# Designing a minibinder against an acyl carrier protein

The target is an acyl carrier protein from Magnetococcales: MMNNHRDRIVTFLKTVLRPSASLDQLQDHDNLVQTGYIDSLAMLEIVAFLESEFAVDFSESGVNPVDLESVDAMLALLARHQAASASH

The starting design is a 90-residue minibinder: DIIDEIKELFKEFLKELKEGPNAPLDIIFRFYRRTIKKLRKEAKKNPDKSAEKLKKYLKNIFDFIFYVFDKLKEIYLERAERRRRRRRRR

Here is the predicted structure of the unmutated complex.
Amino acid sequence: MMNNHRDRIVTFLKTVLRPSASLDQLQDHDNLVQTGYIDSLAMLEIVAFLESEFAVDFSESGVNPVDLESVDAMLALLARHQAASASH
Amino acid sequence: DIIDEIKELFKEFLKELKEGPNAPLDIIFRFYRRTIKKLRKEAKKNPDKSAEKLKKYLKNIFDFIFYVFDKLKEIYLERAERRRRRRRRR
């Protein structure tokens, strides 16, 4: 797991989280959907962000809502896509 | 690259959802029609090679969009109700 990826994800989330979300108290395992911190439009924005920022190739695998529910889930998604790229 | 063209259309679609009228179904289907049109043109040019990757990409993106659509419907209904309450306050 790359700390650089985490910092970039958290920085982007600041732009799409609901105003009521406390970013200083956000834990990587917190469920952002269940808490109401992100909504459905934010989930679509996160997909576009992952494609552009990390070159995630969703043609190889699907994008599931559970992969966007937390910072930990997004990091696991990135790790799976990087491993798939490396395997050729 | 056709997938890069589709990704640009996806970004415009998101902008329409954020800033456009309260008509998310129309916006989603407009995006769908444009991507299918591009897929059909690409499949005619390169039927065996690039069409499969493009089909997988579009399937994955639209499966996600349609899943999220029910959630977006809830958001748009909430916005409409806030506009009614705000009109009474004006």

The site combines a helical stretch of the target, with hydrophobic L41, M43, L44, V47 and A48 beside acidic E45 and E51, and a loop from D57 to V63 that leads to P65 and L68. The binder meets it with two helices. Helix 1 contributes F10, L14, L17 and K18, while helix 3 runs from K53 at the target's loop, through F64 at the hydrophobic center, to L72 near target S40.

The structures and outcomes here are all computed, so every change in binding is predicted, not measured. Each variant is made from the best design so far and compared with it.

## 1. L17T/L72K

L17T/L72K is disfavored by the calculation. Binder L17 in helix 1 and L72 in helix 3 both rest against target L41, with L72 also reaching S40. The variant has no reliable placement on the target. Polar threonine and charged lysine probably cover L41 poorly, though their effects cannot be separated.

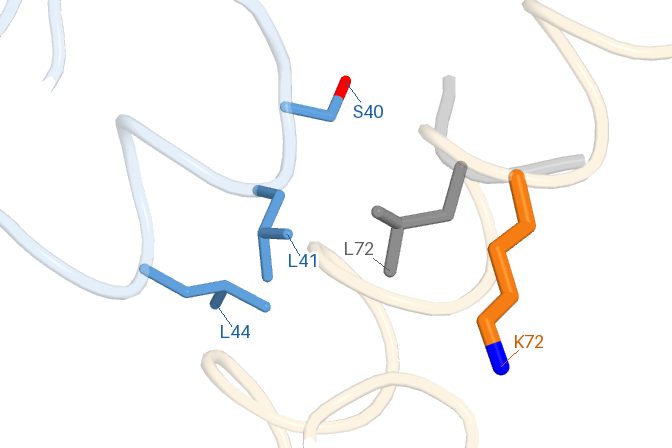
L72K overlaid on the earlier pose near target S40, L41 and L44, with the old side chain gray, the new one orange and target residues blue. In every panel, a dashed line is a polar contact in that particular model; a bond that most other predictions lack is treated as absent in the text.

## 2. F10G/K11Y

Predicted affinity is lower with F10G/K11Y, both in helix 1. Binder F10 covers target V47 and A48, whereas K11 only grazes S52. No dependable complex emerges. Glycine removes the ring and tends to loosen helices, a plausible cause, but the tyrosine may also contribute.

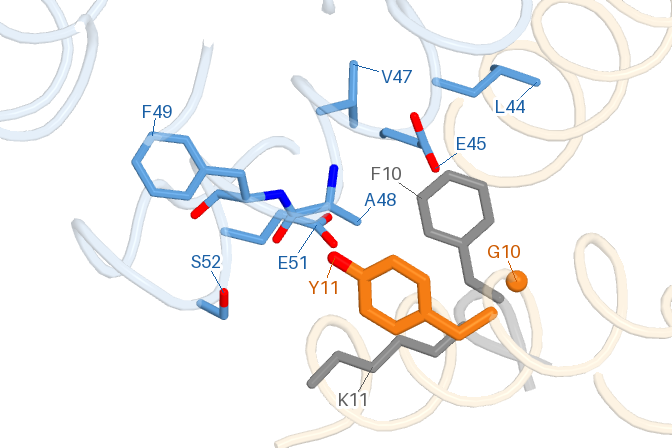
F10G/K11Y overlaid on the earlier pose, with target V47, A48 and S52.

## 3. K18E/F64E

K18E/F64E is inferior by the score, and its binding mode is uncertain. Binder K18 forms a salt bridge with target E45, and F64 nestles among target M43, L44, V47, V63, P65 and L68. One glutamate would face a like charge and the other a nonpolar surface, so either could be responsible.

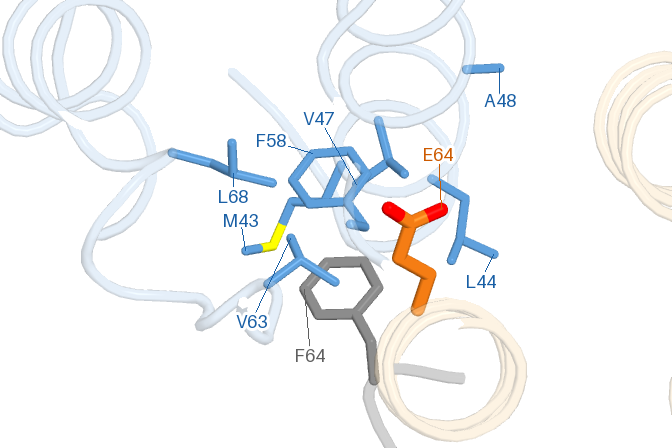
F64E overlaid on the earlier pose among target M43, L44, V47 and V63.

## 4. F10Y

With F10Y, predicted binding is reduced. The substitution adds only a hydroxyl to the ring lying on target V47 and A48, yet the model cannot place the binder with confidence. This nonpolar patch may offer the hydroxyl neither room nor a hydrogen-bond partner.

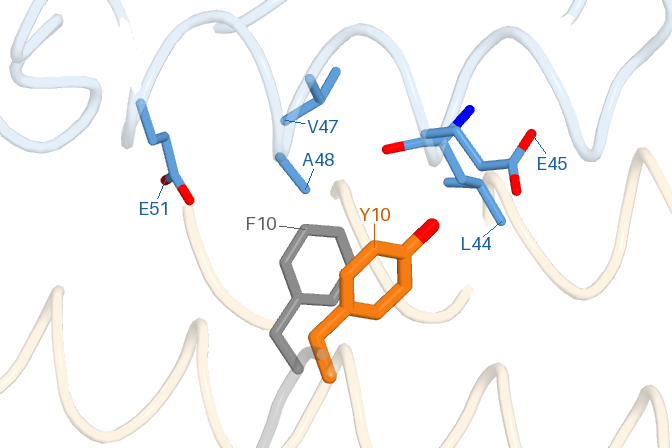
F10Y overlaid on the earlier pose beside target V47 and A48.

## 5. F13W/L14F

The calculation disfavors F13W/L14F. In helix 1, binder L14 sits against target L44, which F13 merely brushes. Both replacements are bulkier and might crowd this part of the interface, but there is no trustworthy model of the complex to check that against.

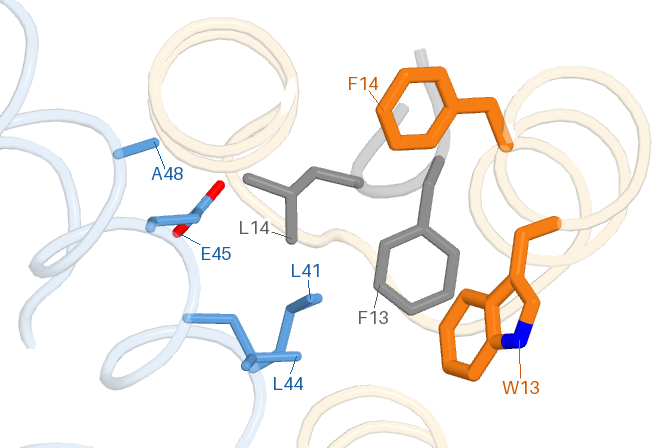
F13W/L14F overlaid on the earlier pose around target L44.

## 6. K7Y

K7Y lowers predicted affinity and leaves the docking unresolved. Binder K7, early in helix 1, makes only glancing contact with target E51. That contact explains little, although a positive charge near an acidic surface may help even without a salt bridge.

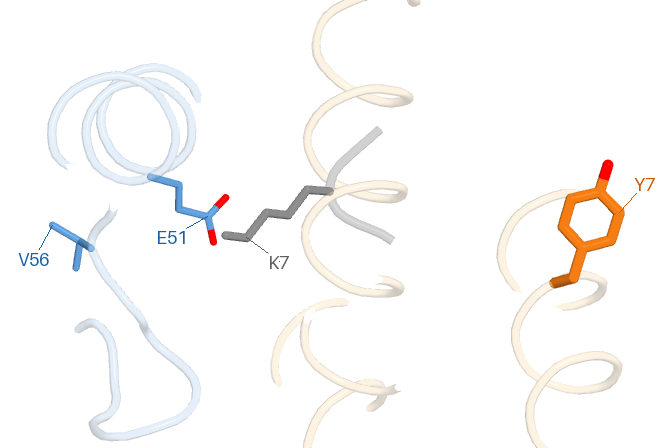
K7Y overlaid on the earlier pose near target E51 and V56.

## 7. K56H

Predicted binding is reduced by K56H. Binder K56 in helix 3 lies against target S59, in a loop that also carries D57 and E60. Histidine is shorter and mostly neutral, so it may complement this acidic loop less well. Its own contacts cannot be assigned reliably.

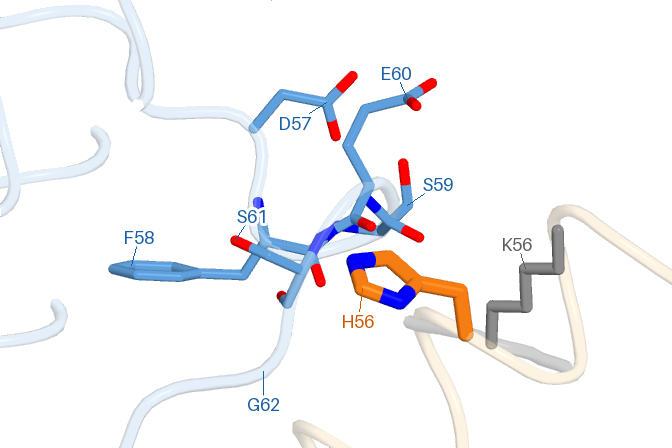
K56H overlaid on the earlier pose beside target D57, S59 and E60.

## 8. D26E/L58I

D26E/L58I is inferior by the score and yields no convincing complex. Neither binder D26 in helix 2 nor L58 in helix 3 touches the target consistently, so contacts do not explain the result. These conservative substitutions may disturb the binder's own fold.

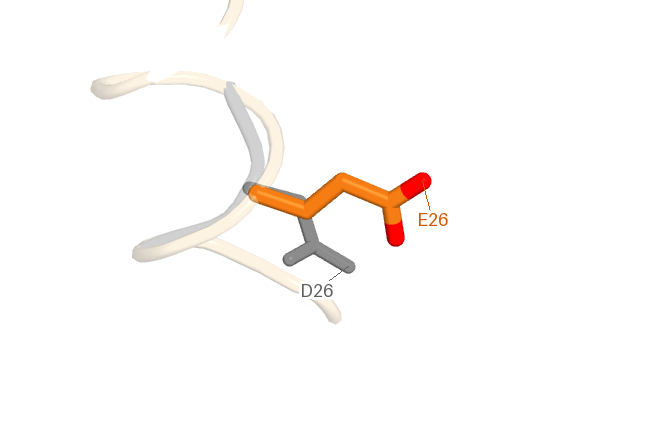
D26E, with no target residue close enough to be drawn.

## 9. F13M

For F13M, predicted affinity is lower and the bound position is uncertain. Binder F13 has only marginal contact with target L44, too little to account for this. Its rigid ring may support helix 1 in a way that flexible methionine cannot.

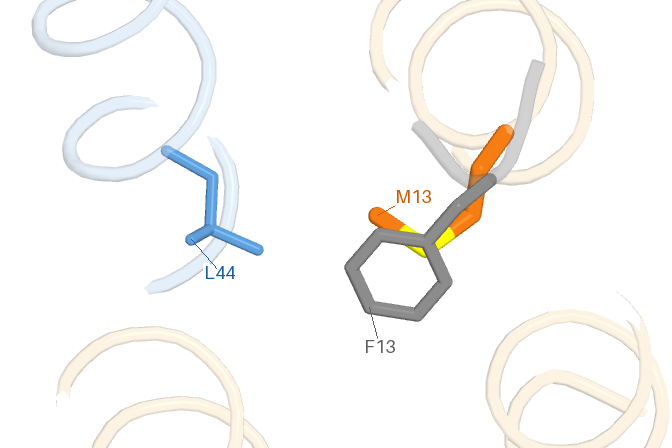
F13M with target L44.

## 10. F13V/K53T

F13V/K53T is disfavored by the calculation, with no well-defined docking. Binder K53 in helix 3 forms a salt bridge with target D57 and leans on S59, and short, neutral threonine cannot make that bridge. However, replacing F13 is already unfavorable on its own with methionine, so the valine is equally suspect.

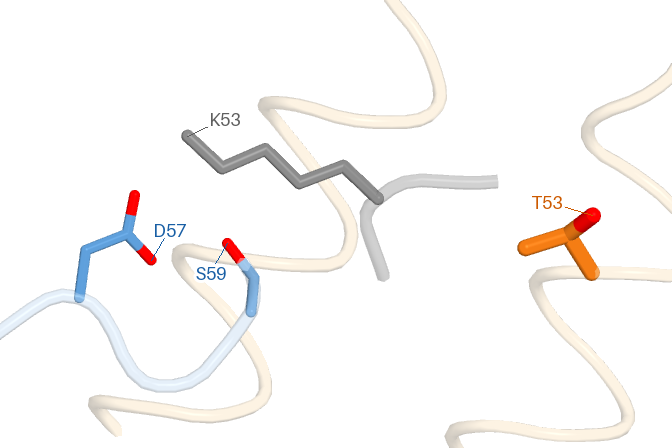
K53T overlaid on the earlier pose near target D57 and S59.

## 11. Y57F

Y57F reduces predicted binding. Binder Y57 in helix 3 lies against target E51, F58 and S59 and hydrogen-bonds to E51. Phenylalanine keeps the ring but lacks the hydroxyl, and the complex is no longer modelled reliably. The hydrogen bond probably matters: unlike at position 10, a hydroxyl here has an evident partner.

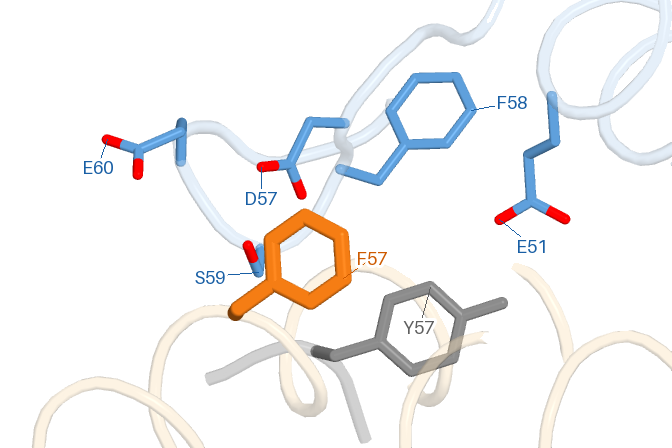
Y57F overlaid on the earlier pose beside target E51, F58 and S59.

## 12. L14I

With L14I, predicted affinity is much higher. Where binder L14 contacts only target L44, isoleucine contacts both L44 and E45. Elsewhere in helix 1, F10 now also reaches target L44, and K11 gains a hydrogen bond to target S52.

Isoleucine is the same size as leucine but branches closer to the backbone, and that shape may let the whole helix seat better. This variant becomes the best design so far, and I14 is carried forward.

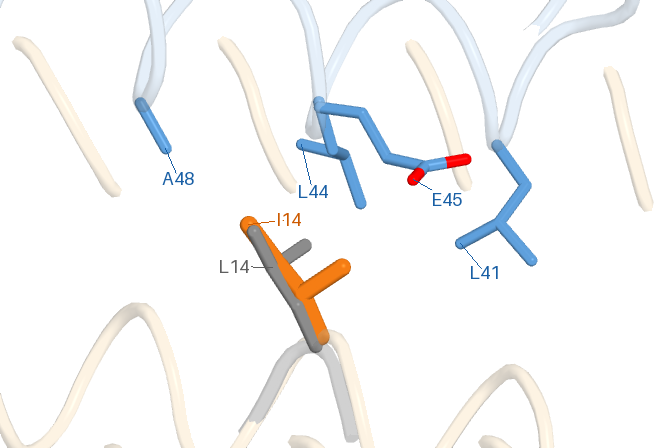
L14I with target L41, L44, E45 and A48.

## 13. K18T

K18T is far inferior by the score. Binder K18 lies along target L41 and E45 and pairs its charge with E45. Threonine has neither the reach nor the charge, which likely explains why the variant finds no dependable position on the target.

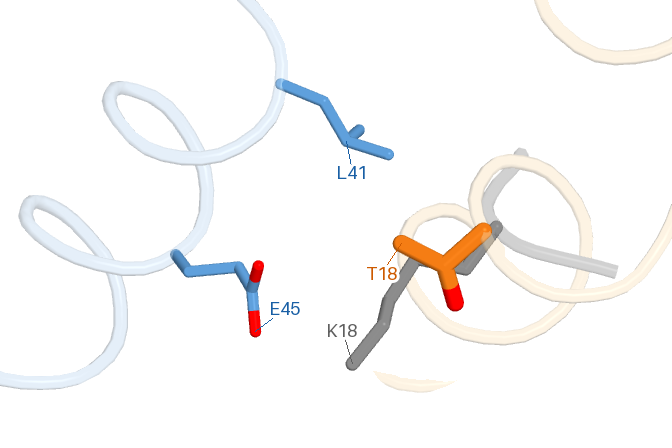
K18T overlaid on the earlier pose near target L41 and E45.

## 14. F13Q

Predicted binding is greatly reduced with F13Q, and the docking is uncertain. Binder F13 still only skims target L44. Tryptophan, methionine, valine and glutamine all appear in disfavored variants, the methionine and glutamine as single substitutions. This suggests a structural role for phenylalanine that its target contact does not reveal.

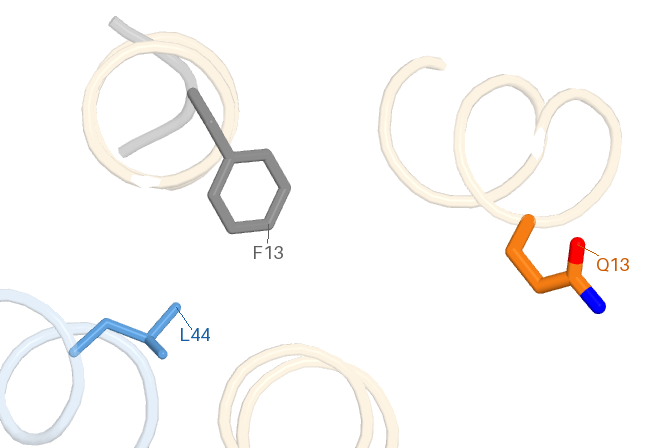
F13Q with target L44.

## 15. K53I

The calculation strongly disfavors K53I. In the best design so far, binder K53 hydrogen-bonds to target S59 as well as forming its salt bridge with D57. The isoleucine side chain can do neither, and no credible complex results. Together with the earlier threonine variant, this points to a need for a long, positive side chain.

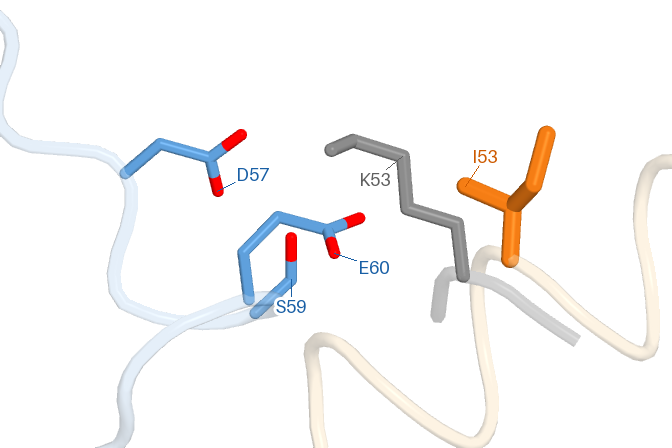
K53I overlaid on the earlier pose beside target D57, S59 and E60.

## 16. K18L

K18L gives a much lower predicted affinity, without a reliable binding mode. Leucine could in principle cover target L41, as the lysine's hydrocarbon stem does, but it cannot pair with E45. Glutamate, threonine and leucine at binder position 18 all lack a positive charge, which makes the lost salt bridge the likeliest common cause.

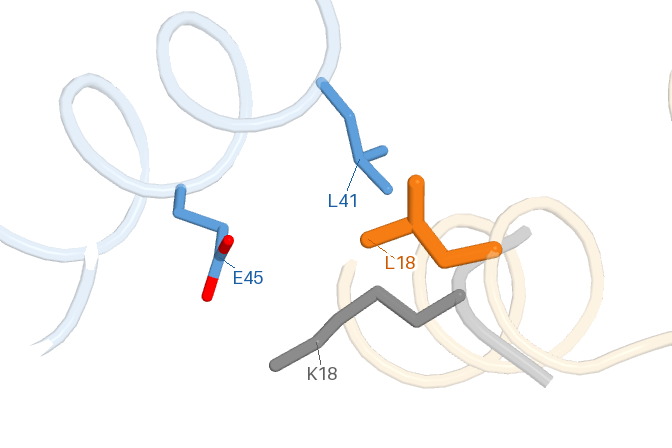
K18L overlaid on the earlier pose near target L41 and E45.

## 17. K56E

Predicted binding drops sharply with K56E, and the binder's placement is left in doubt. Binder K56 contacts only target S59, but glutamate would bring a negative charge near target D57 and E60. As with histidine, the result is consistent with this loop preferring a positive neighbor.

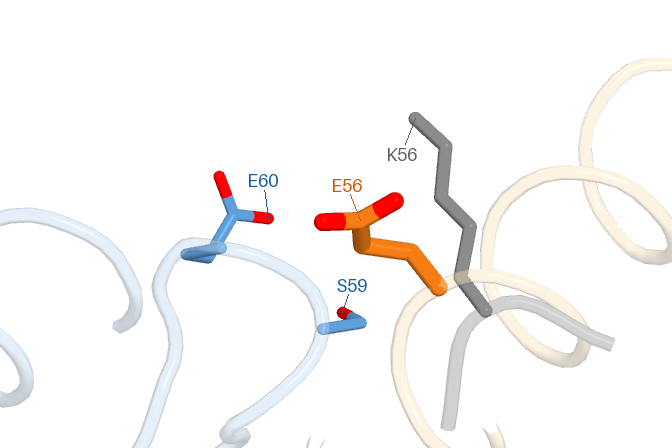
K56E with target S59 and E60.

## 18. L72M/I75E

L72M/I75E is far superior by the score. In helix 3, binder L72 by now only grazes target S40, and methionine makes similarly light contact with S40 and L41. Binder I75 has no persistent target contact, whereas E75 hydrogen-bonds to both the backbone and the side chain of target S40.

A carboxylate is a good acceptor for backbone NH and serine hydroxyl groups, so these bonds plausibly anchor this end of the helix. Neither substitution is tested alone, however, and the gain belongs to the pair. Both are kept.

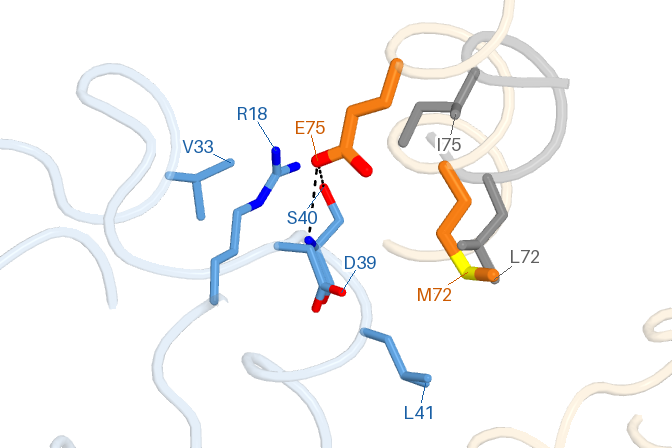
L72M/I75E with target D39, S40 and L41.

## What the target wants from a binder

The best design overall carries L14I/L72M/I75E. Its interface is modelled with confidence, and its predicted binding is far better than that of the starting design.

The final sequence is: DIIDEIKELFKEFIKELKEGPNAPLDIIFRFYRRTIKKLRKEAKKNPDKSAEKLKKYLKNIFDFIFYVFDKMKEEYLERAERRRRRRRRR

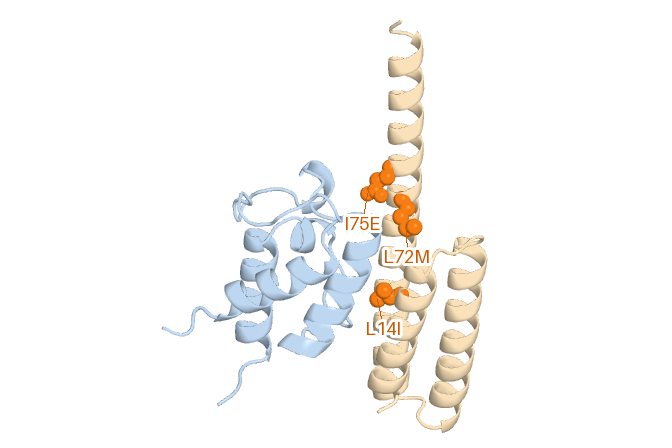
The whole final complex, with the target pale blue, the binder pale orange and side chains that differ from the start as orange spheres.

The predictions favor a closely fitted hydrophobic center. Binder F10, I14, F64 and V68 surround target L44, with F10 and F64 also covering V47, L17 covering L41, and Y67 lying on M43 and P65. Shape appears to count as much as hydrophobicity: isoleucine is preferred to leucine at position 14, and phenylalanine to tyrosine at 10. F64 has the broadest contacts, although it is never changed alone.

Around that center, the predictions favor matched polar partners: binder K18 for target E45, K53 for D57 and S59, and Y57 for E51. Binder K11 hydrogen-bonds to target S52, and N60 to the backbone of the target's loop. Near target S40, the favored combination is M72 with a hydrogen-bond acceptor, E75.

The calculations argue against removing the lysines at binder positions 7, 18, 53 and 56, which face acidic parts of the target, and against placing polar groups on the hydrophobic patch. They also favor keeping F13, whose slight contact with the target understates its apparent importance.